# Designing a minibinder against a NUDIX hydrolase

How can one small protein satisfy both a cluster of carboxylates and the nonpolar patches beside it? That was the problem posed by this site on a NUDIX hydrolase from Cyanophyceae. Hydrophobic side chains benefit from burial, whereas charges and backbone groups need new partners once water is stripped away.

The target sequence: MPIQVAIAILCQDNQFLMQLRDNIPEIIYPGHWAFFGGHLELEEPPAAAVRRELAEEIGHVPSQLSLFKSYDDDHVIRHVFYAPLTVSIDALELNEGWDMGFFTLEDVHRGDRYSERAGKVCPLGALHQQILLDFWEHNRLLG

The starting 92-residue binder: MKFKFKFKFKSKEEEYEFFEKNYKKYKKEIKERIKEFKDSDLDKKEVKKIIKKIRRNPSNYDELKEKFPDNEDVTEVLELAYMLYIFKRLVI

A model of the two together, with the target as the first chain:
């Protein structure tokens, strides 16, 4: 049975809010920019999981959450949601991770961004980069 | 931040499946173990609060360790909290 996770693309002003993951070697993408989200609990719908994770990780749940796409790599199914972020980043609580910050499309293409808290440029995970590029292409075609 | 894993797994998939099945159980077990601490002088509410923070941000580990040095009950709960922290970050 594949592992299931739910993650969120949080959009504001044509930018994407990302979490800088802790730089701990036991986790995947240590010290990389990644999405907020987490695994599904037993029998938990993906939409419920992403709402629960956002409440826990940033203290805020967008009122509108839509499924963009589910990515299945035969090991993990990643349910990717998106939502407009209608509050200022200053209204959010960073309860997980090293930092958080907005990526422009240019930042996404470059695959990195400076982190104030890390004091250095940190990479965007390659998987996360591809998901954002897919999302941008999809929304551009639909308007 | 240095916790020892007490569990050995043959793969990340096996590790994730173990913790996925047991996540709620271990979360509950942390709370129950705190209630049953043998050291009656421990501030159980403060320990719960710090453990909860560690599951989301392990930078609080040193703070807790300094407050409860060499306490075996607290050490076991810290290890469980750290395992839950790692578990949530195995696949995303």
């Amino acid at each position: 049975m594949p592992i299931q996770v739910a993650i969120a693309i949080l959009c504001q002003d044509n930018q994407f809010l990302m979490q800088l993951r802790d730089n701990i070697p036991e986790i995947i993408y240590p010290g990389h920019w990644a999405f907020f989200g987490g695994h599904l609990e037993l029998e938990e719908p993906p939409a419920a999981a992403v709402r629960r994770e956002l409440a826990e990780e940033i203290g805020h749940v967008p009122s509108q959450l839509s499924l963009f796409k589910s990515y299945d790599d035969d090991h993990v199914i990643r349910h990717v949601f998106y939502a407009p972020l209608t509050v200022s980043i200053d209204a959010l609580e960073l309860n997980e991770g090293w930092d958080m910050g907005f990526f422009t499309l240019e930042d996404v293409h470059r695959g990195d961004r400076y982190s104030e808290r890390a004091g250095k440029v940190c990479p965007l995970g390659a998987l996360h980069q591809q998901i954002l590029l897919d999302f941008w292409e999809h929304n551009r075609l639909l308007g | 931040m240095k916790f020892k894993f007490k569990f050995k797994f043959k793969s990340k998939e096996e590790e994730y499946e173990f913790f996925e099945k047991n996540y709620k159980k271990y979360k509950k077990e942390i709370k129950e173990r705190i209630k049953e601490f043998k050291d009656s002088d421990l501030d159980k509410k403060e320990v719960k609060k710090i453990i909860k923070k560690i599951r989301r941000n392990p930078s609080n580990y040193d703070e807790l360790k300094e407050k409860f040095p060499d306490n075996e009950d607290v050490t076991e709960v810290l290890e469980l909290a750290y395992m839950l922290y790692i578990f949530k970050r195995l696949v995303i």

Every structure here, and every gain, loss or lack of change, was a computational estimate rather than a measurement. Each variant was made from, and compared with, the best binder up to that point, the parent sequence. All mutations were in the binder.

## The acidic cluster and the binder's C-terminus

The first variant, R56Y with R89G, was expected to reduce affinity. Arg56, on binder helix 2, had formed salt bridges with target Glu53, Glu56, Glu57 and Glu96, and Arg89, on binder helix 4, had also paired with Glu96. The variant could not be placed reliably. Lost charge or a helix loosened by glycine might have been responsible.

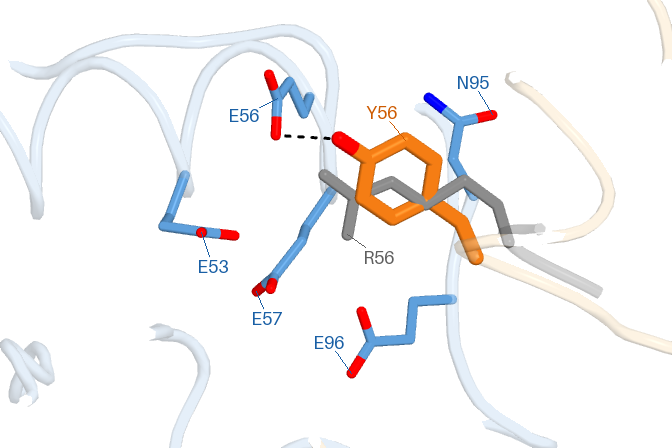
R56Y, with the old side chain gray, the new one orange, and target residues including Glu53, Glu56, Glu57 and Glu96 blue. These views use one predicted model apiece and draw its polar contacts as dashes; the text goes by what most predictions agree on, which may be fewer bonds.

K24A with R56L was expected to leave affinity about the same. Leu56 exchanged the salt bridges for packing against target Asn95, and Ala24, on binder helix 1, lost a glancing contact with target Glu41. Those bridges apparently mattered less than they seemed to, perhaps because desolvating charges is costly.

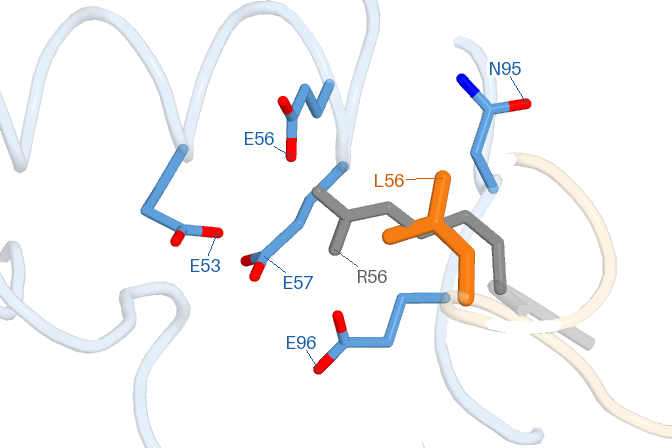
R56L beside target Asn95 and the neighboring glutamates.

For F87P with I92V, the expectation was reduced affinity. The binder's terminal Ile92 had rested on target Val5, Ile7 and Gly38, while its Phe87 only grazed target His39. No dependable arrangement emerged. Proline could have disrupted helix 4, or the shorter valine could have left a gap.

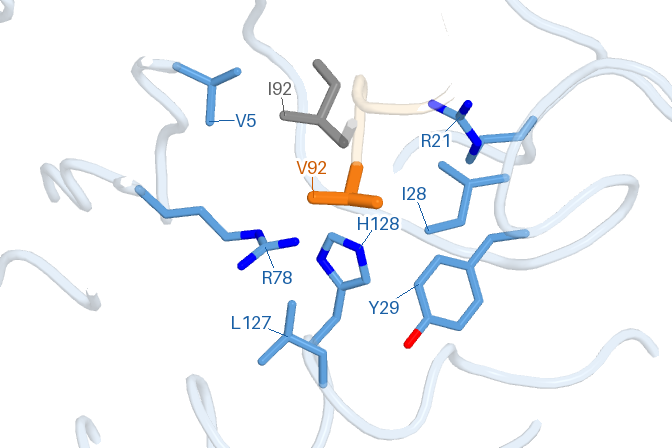
I92V among target Val5, Arg21, Arg78 and His128.

R56H with L90M left expected affinity essentially unchanged. Binder His56 lay against target Glu56 and hydrogen-bonded to Glu96, while binder Met90 packed against target Ile27. These contacts may have offset the missing salt bridges. The starting binder remained the parent sequence.

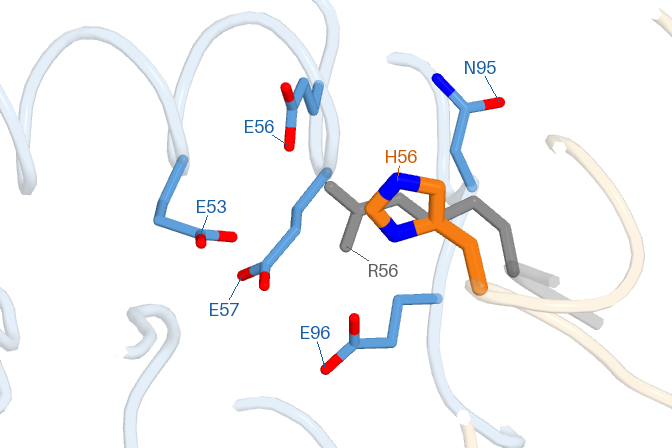
R56H with the target's acidic cluster, including Glu56 and Glu96.

R89I with L90N was expected to enhance affinity. Binder Ile89 gave up the salt bridge to target Glu96 and a backbone bond to Ile28, but kept its backbone bond to target Arg21 and lay against Arg21 and Ile27. Where leucine had made little contact, binder Asn90 hydrogen-bonded to the backbone of target Glu26 and Ile28. An amide suits exposed backbone, although either mutation could have supplied the gain. Both were carried forward.

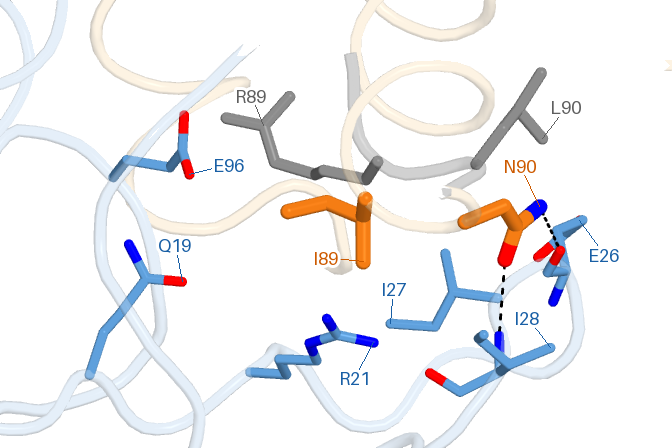
R89I and L90N beside target Arg21, Glu26, Ile27 and Ile28.

## The target's strands and the loop around Ile27

Together, K12N, V91M and I92N were expected to reduce affinity sharply. In the parent sequence, Lys12 had touched target His75, Val91 had nestled among target Ile3, Val5, His39 and Val76, and Ile92 had covered target Gly37 and Gly38. The variant had no trustworthy placement. A longer side chain at 91 and a polar one at 92 plausibly fitted this largely nonpolar surface poorly.

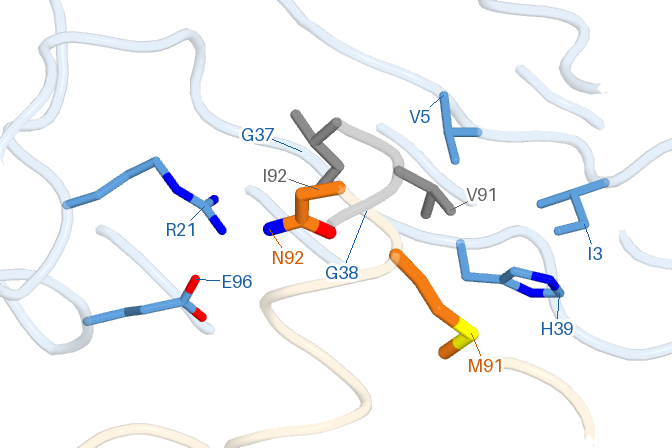
I92N and V91M near target Ile3, Val5, Gly37, Gly38 and His39.

Pairing Y16I with N90H was expected to reduce affinity. Binder Tyr16 had spanned target Ile3, His75 and Val76, and binder Asn90 had held the loop's backbone. The new contacts were uncertain, but isoleucine lacks tyrosine's broad face, and histidine may not have reproduced the amide's bonding geometry.

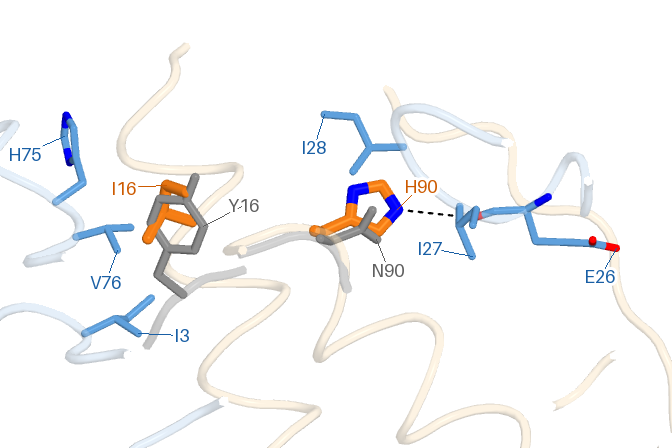
Y16I and N90H with target Ile3, Glu26, Ile28, His75 and Val76.

K27I, P58E and I89E brought a large reduction in expected affinity. Binder Lys27 had paired with target Glu41, binder Pro58 had leaned on target Asp22 and Ile24, and binder Ile89 on target Arg21 and Ile27. No convincing complex was obtained. Removing a positive charge and adding two negative ones probably worked against so acidic a site.

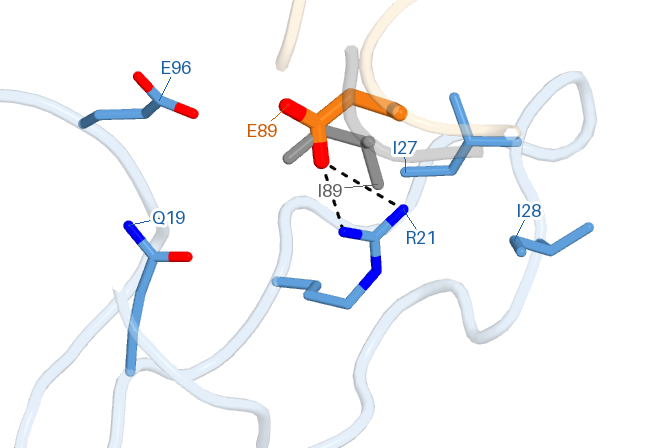
I89E near target Arg21, Ile27 and Glu96.

K24Y with R56N was expected to reduce affinity greatly. In the parent sequence, Lys24 had no consistent partner, and Arg56 only brushed target Asp22, Asn95, Glu96 and Gly97. The variant's position was unresolved, and those sparse contacts did not explain the loss.

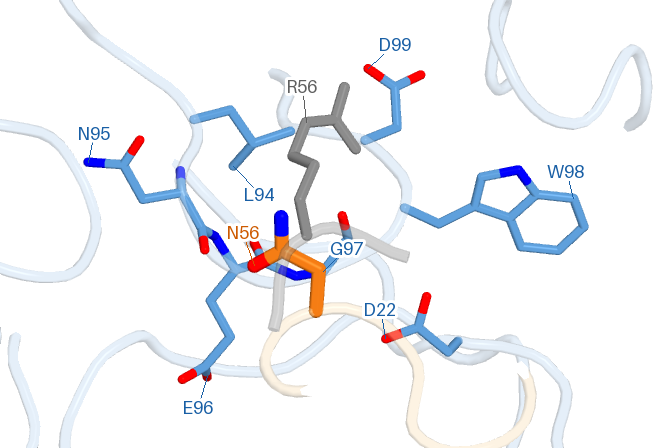
R56N, with the variant laid onto the earlier design's pose, near target Asp22, Asn95, Glu96 and Gly97.

With F19W and I92D, expected affinity fell steeply. Binder Phe19 had made no lasting contact, whereas Ile92 had covered target Gly37 and Gly38 and bonded through its backbone to target His128. No reliable geometry emerged. As with asparagine earlier, a polar residue at 92 may have been costly to bury, though the bulky tryptophan could also have contributed.

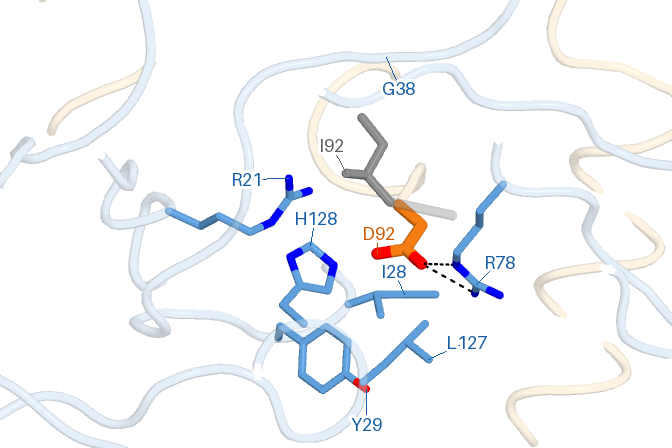
I92D among target Arg21, Gly38, Arg78 and His128.

The combination of R55K, Y85V and I89Y was expected to enhance affinity greatly. Binder Tyr89 kept the packing against target Arg21 and Ile27, added hydrogen bonds to Gln19 and Glu96, and restored the backbone bond with Ile28. A ring tipped with a hydroxyl seemed well suited to this mixed surface. Binder Lys55, unlike the arginine before it, engaged target Glu96 and the backbone of Gly97. Meanwhile, binder Val85 lost the old tyrosine's bond to target Asp22. The contributions could not be separated, and all three mutations entered the parent sequence.

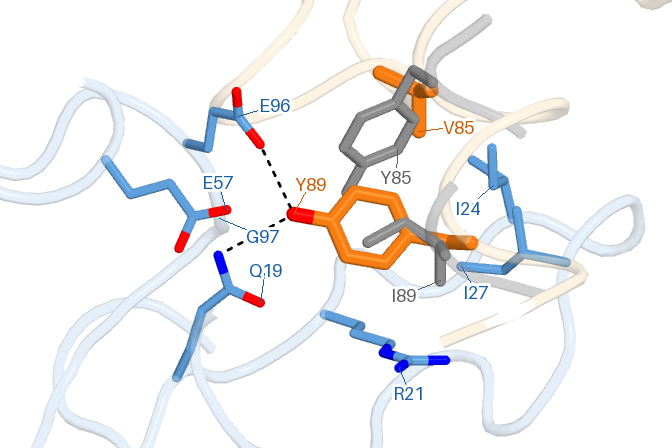
I89Y and Y85V with target Gln19, Arg21, Ile24, Ile27 and Glu96.

## Helix 1 and the surrounding contacts

E20G with K27L was expected to reduce affinity. Binder Gly20 retained little of the glutamate's packing against target Ile3 and His39. Binder Leu27 escaped the like charge of target Arg52 but lost a salt bridge to target Glu56, perhaps a poor trade. Farther away, binder Ser59 and Arg56 lost their bonds to target Asp22 and Trp98, respectively.

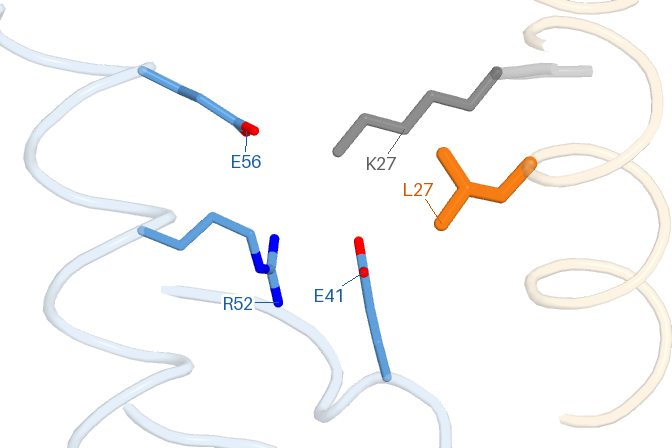
K27L beside target Glu41, Arg52 and Glu56.

For K12I with S59D, a large reduction in affinity was expected. Binder Lys12 had rested against target His75, and Ser59, in a binder loop, had hydrogen-bonded to target Asp22 through both backbone and side chain. The variant could not be positioned with confidence, but repulsion between the two aspartates was a plausible cause.

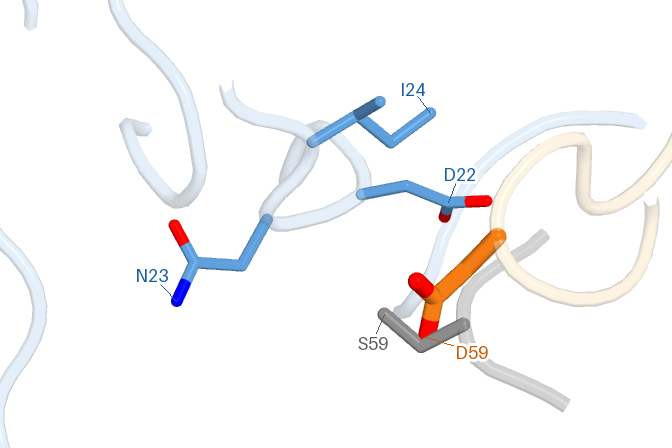
S59D beside target Asp22, Asn23 and Ile24.

Y89E, N90W and V91D were jointly expected to reduce affinity severely. They replaced the binder's tyrosine at target Gln19 and Glu96, its amide at the backbone of target Glu26, and its valine at target Ile3 and His39. No credible binding mode remained. Added negative charge, lost packing and tryptophan's bulk could each have played a part.

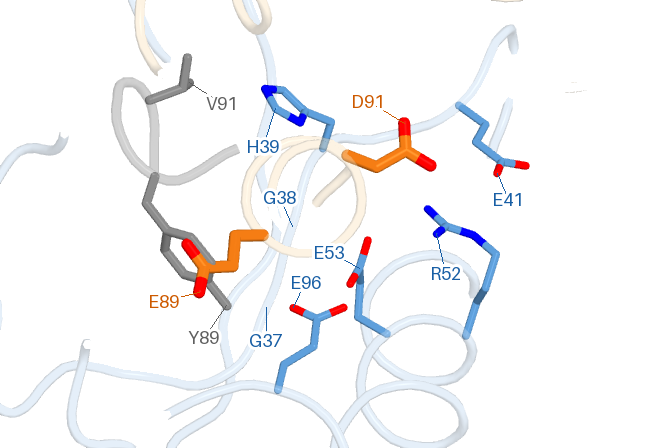
Y89E and V91D, with the variant laid onto the earlier design's pose, shown with target Gly38, His39, Glu53 and Glu96.

A variant carrying E20K, Y82R and V85A was expected to reduce affinity. Binder Lys20 reached the backbone of target Met1, binder Arg82 traded packing on target Ile24 and Glu26 for a salt bridge with Glu26, and binder Ala85 fell out of contact. Elsewhere, salt bridges from binder Lys27 to target Glu56 and binder Lys52 to target Glu93 disappeared. Extra positive charge apparently did not repay these losses.

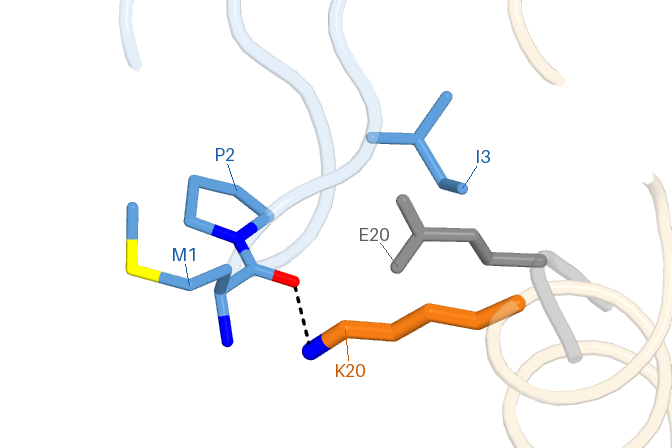
E20K, with the old binder laid onto the new pose, near target Met1, Pro2 and Ile3.

E20G with K24F was expected to enhance affinity. Where lysine had only skimmed the surface, binder Phe24 settled against target His39, Leu40 and Glu41. Binder Gly20 again made little contact, the backbone of binder Phe19 gained a bond to target His39, and binder Tyr89 lost its bond to target Glu96. Because E20G had also appeared in a poorer variant, the new ring was the likelier contributor, perhaps with glycine making room for it. A ring at 24 was no guarantee, since tyrosine there had fared badly alongside R56N. Both mutations were kept.

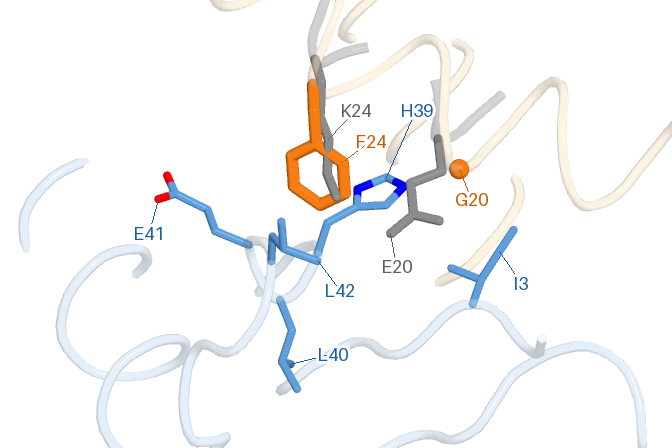
K24F and E20G with target Ile3, His39, Leu40 and Glu41.

## The whole interface

The best design overall carried E20G, K24F, R55K, Y85V, R89Y and L90N, and its predicted affinity was far above that of the starting binder.

Its sequence: MKFKFKFKFKSKEEEYEFFGKNYFKYKKEIKERIKEFKDSDLDKKEVKKIIKKIKRNPSNYDELKEKFPDNEDVTEVLELAYMLVIFKYNVI

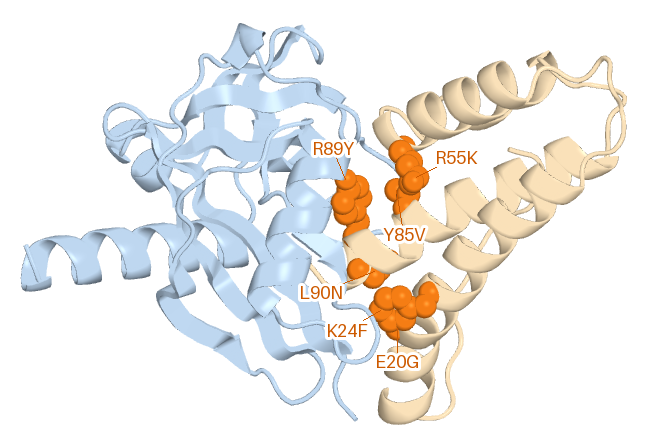
The final complex, with the target pale blue, the binder pale orange, and side chains that differ from the start as orange spheres.

What did this target want? The predictions favored a binder anchored by its C-terminus: tyrosine at 89 to combine packing with hydrogen bonding, a small amide at 90 for the target's loop backbone, and branched hydrophobic residues at 91 and 92 for its strands. On helix 1, they favored aromatic rings at 16, against target Ile3, and at 24, against target His39, the latter as phenylalanine accompanied by Gly20.

Around that core, binder Lys27, Lys52 and Lys88 met target carboxylates, Ser59 held target Asp22, and Lys55 and Arg56 paired with the target backbone at Gly97 and Trp98. The predictions disfavored variants with acidic residues at binder positions 58, 59, 89, 91 or 92, proline or glycine late in helix 4, or positive charge gained at the expense of packing. Because the mutations always came in groups, each preference at a single position remained an inference.